User: A tyrosine on a target loop sits in the site this 66-residue minibinder is modelled against. The target is an archaeal KH domain-containing protein.

Target: MKAPICEVCLKTDDILCPADEKKLQEGVISELDVKIARLLYKLLGDADIEFKRAVEAGDLIVIMVGEGDVPLTIGKGGKNIKLLMRELGKRIRVIEGREIKGTDDVKKLATDLFYPASIFGVNVVYKPNGGQYYKVLVLQRDKNKLPEKPEVLENILTQITGKDAKITFI

Starting binder: NDDEIIEYIEDDLEEMLDEDPDDPFMVYIAGQLYRWLSRKSGKVSPRTQELGERAEELYAKFQEEQ

A model of the two together, with the target as the first chain:
């Protein structure tokens, strides 16, 4: 299993090595990332999967994994994701993580996150102050298909992409 | 072969919908497996399509209860 902490730290319960502790202190990883990495290691062991990172908004946790790793993370009959939800006490979503190079990557990410609602498009909007945000376009007919409140989805996208995200219904 | 892997995941998807049809979380996760399978196979079999429609219909009912 690949994770944002080293193999030794995956096998322990209460301490991090100096390098991984530094990542935590610098905000490269979160305490949530450490907890989920250790839980996934207990479930999956040496399985050929990657855990990338997790983000949290309200009662939702989104776990980002490597390409092709979603079914194994869910587990047969959902056994793994059921245990994760029980241990974390929150609703869980698992999606494939991706590097954000442009709006196309944001659209792919939002398509997975907003399932079963569809994404019409994603635009970059340039603010007068020089800032930028993502405008995520959703058709009005899909508004009731969103799996979460719009503000939750906006928060999750903002955390993942590093830019403010705003849903606009069209 | 790929057909056996697809059938294995289709069987898993059907089992989740048969055993947990009243659990919104499990129905949503089944829908995610359907989307993943559709994206990876490149071609949606009639069975995958039927299972996907079942998951989406069940989830839509839960969304109407809000």

How do they meet?

Reply: That tyrosine, Tyr115, meets the binder's second and third helices. The second also crosses the target's hydrophobic Pro71, Ile74 and Ile81. All structures and binding effects here come from a computer model, not from measurement.

User: With the starting binder as the baseline, what do F25Y and M26K do together?

Reply: In helix 2, Phe25 rests on target Ile81, Met85 and Ile92, and Met26 on Lys82. Predicted binding is about unchanged. Tyr25 keeps only Met85 and Lys26 has no lasting partner, but new salt bridges elsewhere may compensate.

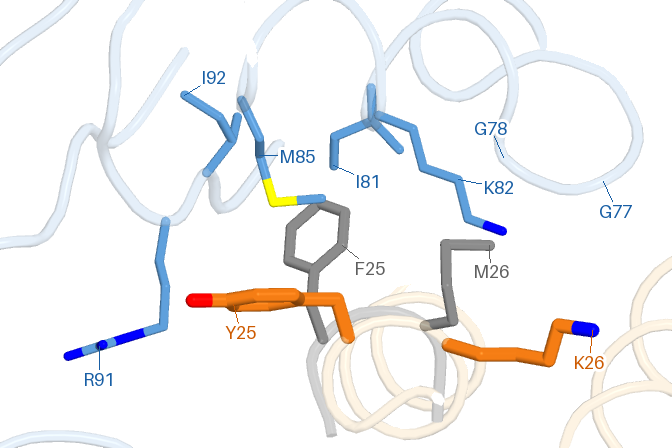
F25Y and M26K, with old side chains gray, new ones orange, and target residues, including Lys82 and Met85, blue. In every panel, a dashed line is a polar contact in that particular model; the text counts only contacts that most of the models share.

User: And Q63E?

Reply: Gln63, in helix 3, hydrogen-bonds to the target backbone at Asn144, Lys145 and Leu146. The mutation is predicted to impair binding. Glu63 cannot be placed reliably, so any explanation is tentative, but glutamate cannot donate hydrogen bonds to backbone carbonyls.

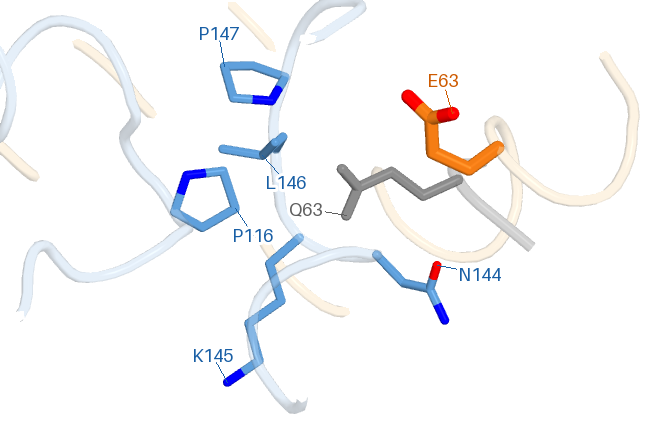
Q63E beside target Asn144, Lys145 and Leu146.

User: What about F25E?

Reply: This removes the ring lying on target Ile81, Met85 and Ile92. It is predicted to boost binding greatly, and the mutant becomes the baseline. Glu25 forms salt bridges with target Arg91 and Arg93, suggesting that pairing with this positive strand is worth more than the ring's packing.

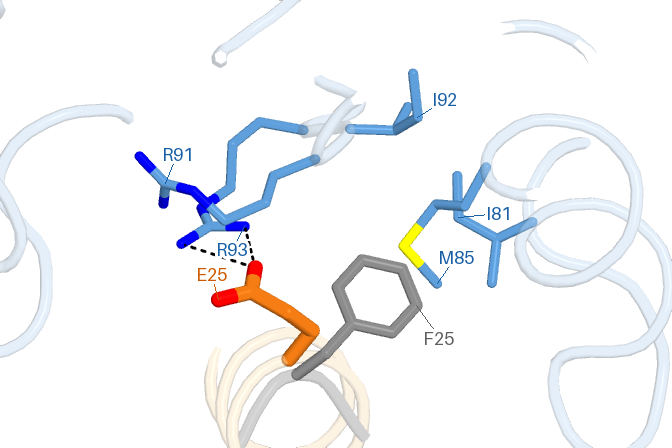
F25E with target Met85, Arg91 and Arg93.

User: How do D20Y and W36Y fare together?

Reply: Asp20, in a binder loop, pairs with target Lys82. Trp36, in helix 2, covers target Gly68, Val70 and Pro71 and hydrogen-bonds to Glu96. The score hardly moves, so the baseline stays. Tyr36 retains Gly68 and Pro71, Tyr20 leans on Lys82, and binder Asp23 takes over the salt bridge, perhaps cushioning the losses.

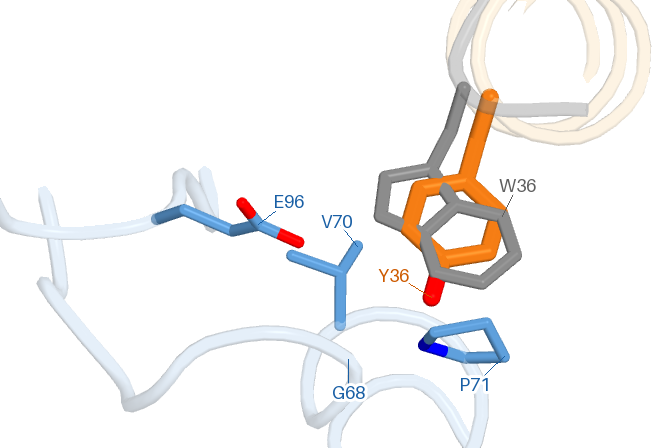
W36Y with target Gly68, Val70, Pro71 and Glu96.

User: What does Y28R do?

Reply: Tyr28, in helix 2, contacts target Arg93, Tyr115 and Pro147, with a hydrogen bond to the Tyr115 backbone. The mutation is computed to be unfavorable. Arg28 bonds to the Pro147 backbone but brings positive charge near target Arg91 and Arg93, which probably repel it.

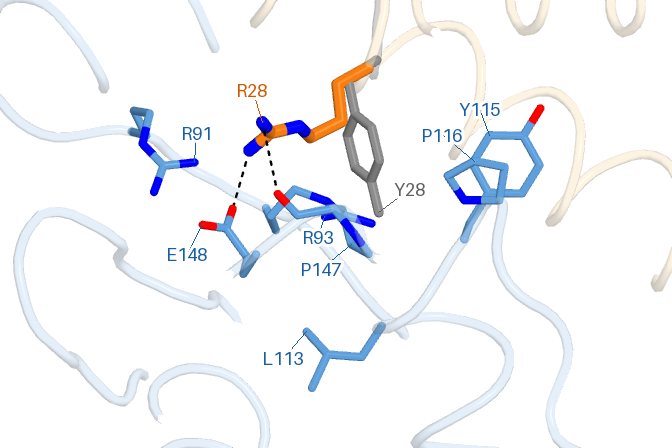
Y28R among target Arg91, Arg93, Tyr115 and Pro147.

User: And Q32L?

Reply: In this baseline, Gln32 of helix 2 only grazes the target around Arg93, Val94 and Tyr115. The mutation is computed to be neutral and is not kept. Leu32 lies against Tyr115, apparently trading one modest contact for another.

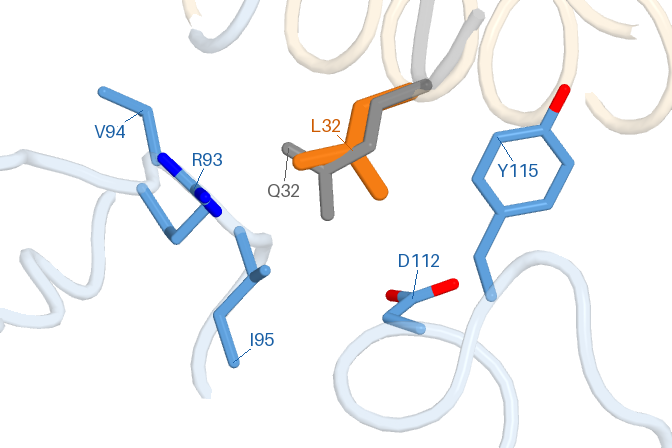
Q32L near target Arg93, Val94 and Tyr115.

User: What happens with E25P?

Reply: Glu25 bridges target Arg91 and Arg93. Proline is predicted to diminish binding sharply. It touches only target Met85, with both salt bridges gone. Lacking a backbone amide hydrogen, it might also disturb helix 2.

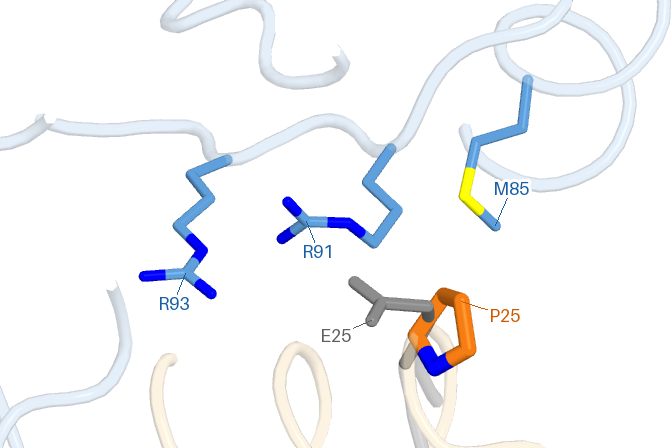
E25P with target Met85, Arg91 and Arg93.

User: How about Y59K?

Reply: Tyr59, in helix 3, sits against target Pro116. This mutant is inferior by the score. Lys59 still reaches Pro116, but binder Gln63 loses its bond to the target's Leu146 backbone. A flat ring may brace this end better than a flexible chain.

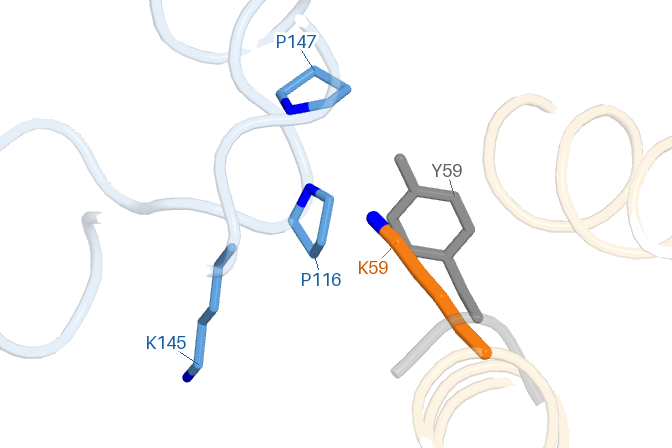
Y59K with target Pro116, Lys145 and Pro147.

User: And R35H?

Reply: Arg35, in helix 2, touches target Thr111 and Tyr115 and bonds to the Thr111 backbone. Histidine is predicted to improve binding and joins the baseline. It keeps the Tyr115 contact and hydrogen-bonds to target Asp112, so the compact polar ring seems to fit well between them.

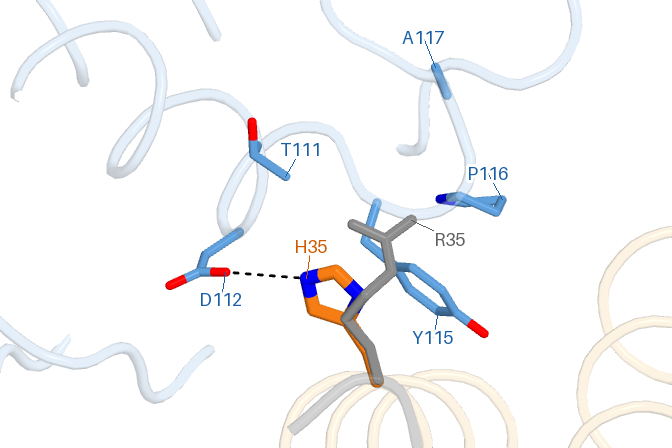
R35H with target Thr111, Asp112 and Tyr115.

User: What about I9E with E25Q?

Reply: Ile9, in helix 1, touches target Pro71, while Glu25 pairs with Arg91 and Arg93. The combination is computed to be unfavorable. Glu9 still meets Pro71, and Gln25 hydrogen-bonds to Arg93 but makes no salt bridges. Either the lost pairing or the charge beside a nonpolar proline could be responsible.

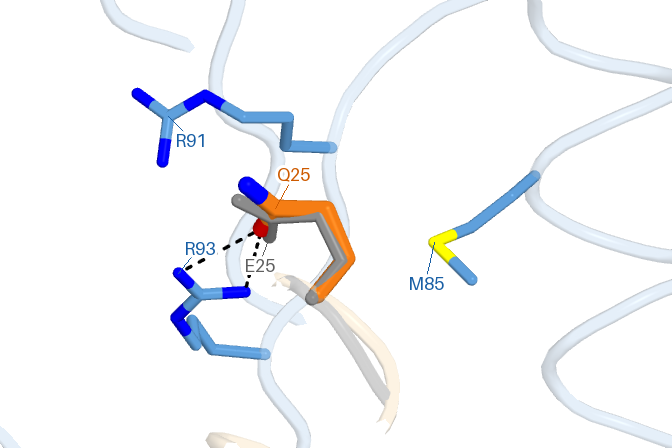
E25Q with target Met85, Arg91 and Arg93.

User: What does K40V do?

Reply: Lys40, in helix 2, forms salt bridges with target Glu67 and Glu96. Valine is predicted to diminish binding. It makes no persistent target contact, presumably being too short and nonpolar for this acidic patch.

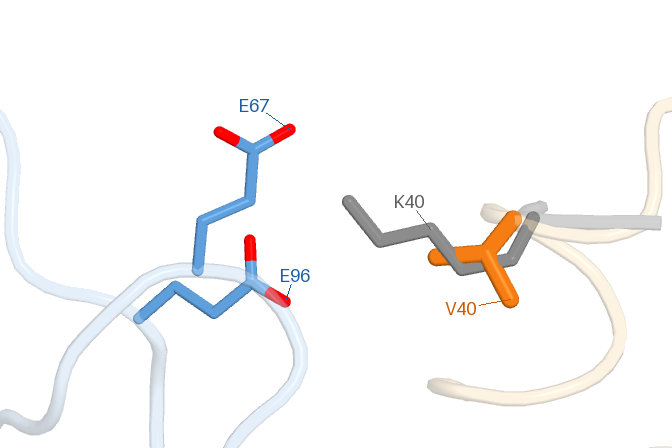
K40V with target Glu67 and Glu96.

User: And L33V?

Reply: Leu33, in helix 2, nestles against target Pro71 and Ile74. By the score, valine is inferior. It only brushes target Val70 and Ile74, and binder His35 loses its bond to target Asp112. Leucine's extra reach probably fills this hydrophobic patch better.

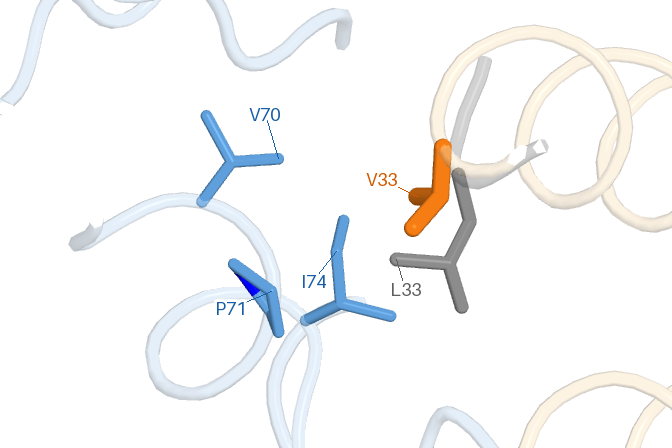
L33V with target Val70, Pro71 and Ile74.

User: How do Y28D and G31L fare together?

Reply: Tyr28 lies against target Arg93, Tyr115 and Pro147, and Gly31, also in helix 2, makes a backbone hydrogen bond with Tyr115. The pair is predicted to boost binding, giving a new baseline. Asp28 forms salt bridges with target Arg91 and Arg93, while Leu31 covers Tyr115. They may divide the work between charge and packing, though neither is tested alone.

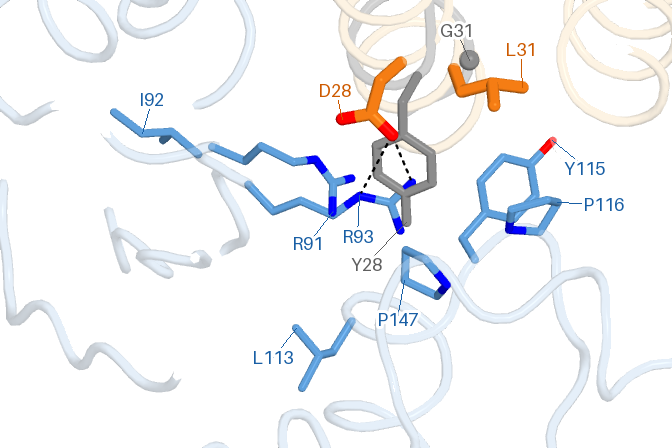
Y28D and G31L with target Arg91, Arg93 and Tyr115.

User: What about D28S?

Reply: Asp28 pairs with both of those target arginines. Serine is predicted to impair binding. It manages only a hydrogen bond to Arg93. Since binder Leu31 is unchanged, this suggests that the acid itself contributes.

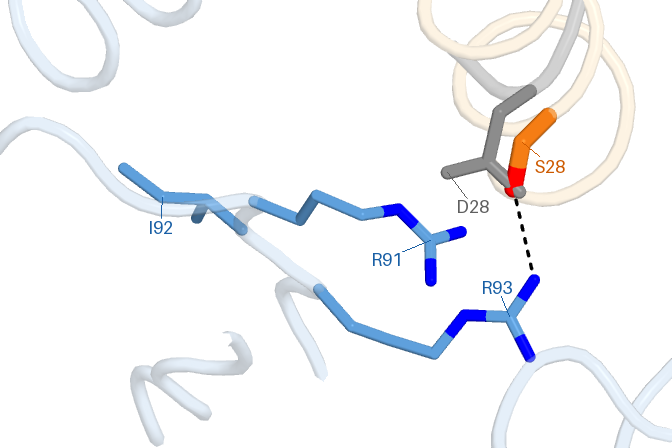
D28S with target Arg91, Ile92 and Arg93.

User: And Q63K?

Reply: Gln63 now bonds to the target backbone at Asn144 and Leu146. Predicted binding stays level, and the baseline keeps glutamine. Lys63 retains the Leu146 bond. Unlike glutamate, lysine can donate a hydrogen bond, which may be why it is tolerated.

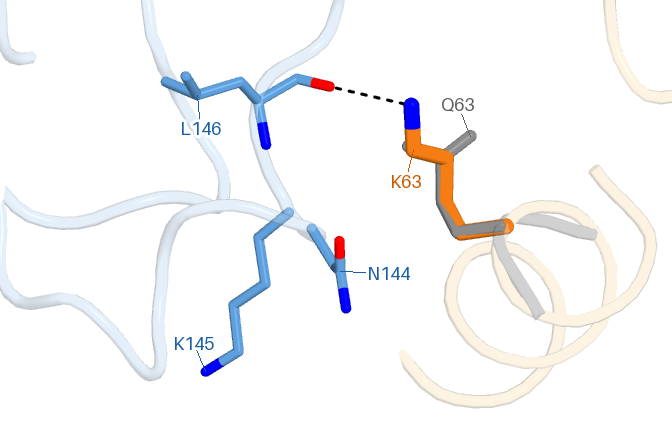
Q63K with target Asn144, Lys145 and Leu146.

User: What does E25D do?

Reply: In this baseline, Glu25 rests on target Met85 and pairs with Arg86. The mutant is comparable by the score and is not adopted. Asp25 keeps Met85 without the salt bridge, so negative charge near this basic surface may matter more than that particular pairing.

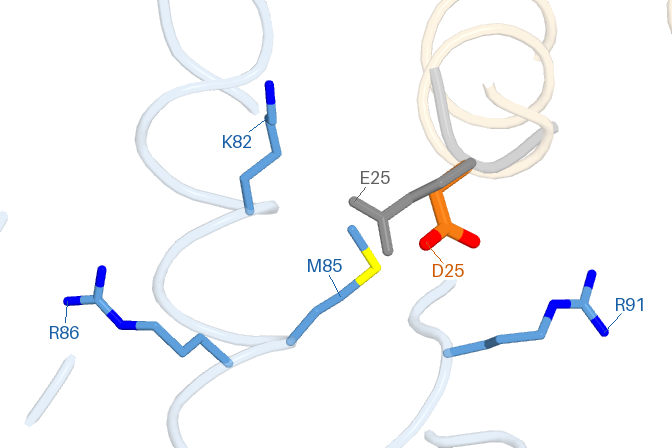
E25D with target Met85, Arg86 and Arg91.

User: Which design is best overall?

Reply: The one carrying F25E, Y28D, G31L and R35H, which is far superior to the start by the score and has a confidently predicted interface.

Its sequence: NDDEIIEYIEDDLEEMLDEDPDDPEMVDIALQLYHWLSRKSGKVSPRTQELGERAEELYAKFQEEQ

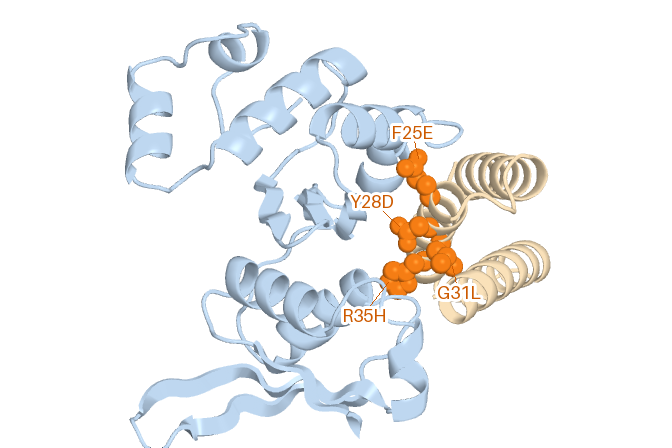
The final complex, with the target pale blue, the binder pale orange and the mutated side chains as orange spheres.

User: What does this target want from a binder?

Reply: The predictions favor an interface carried by helix 2, with acids at binder positions 25 and 28 facing target Arg86, Arg91 and Arg93. They favor leucine at 33 against Pro71 and Ile74, histidine at 35 between Asp112 and Tyr115, and possibly leucine at 31 on Tyr115. Lysine is preferred to valine at 40, although its salt bridges are absent from the final model. Tryptophan or tyrosine appears acceptable at 36. In helix 3, they favor tyrosine at 59 and a hydrogen-bond donor at 63.

They disfavor proline at 25, arginine or serine at 28, a shorter side chain at 33, lysine at 59 and glutamate at 63.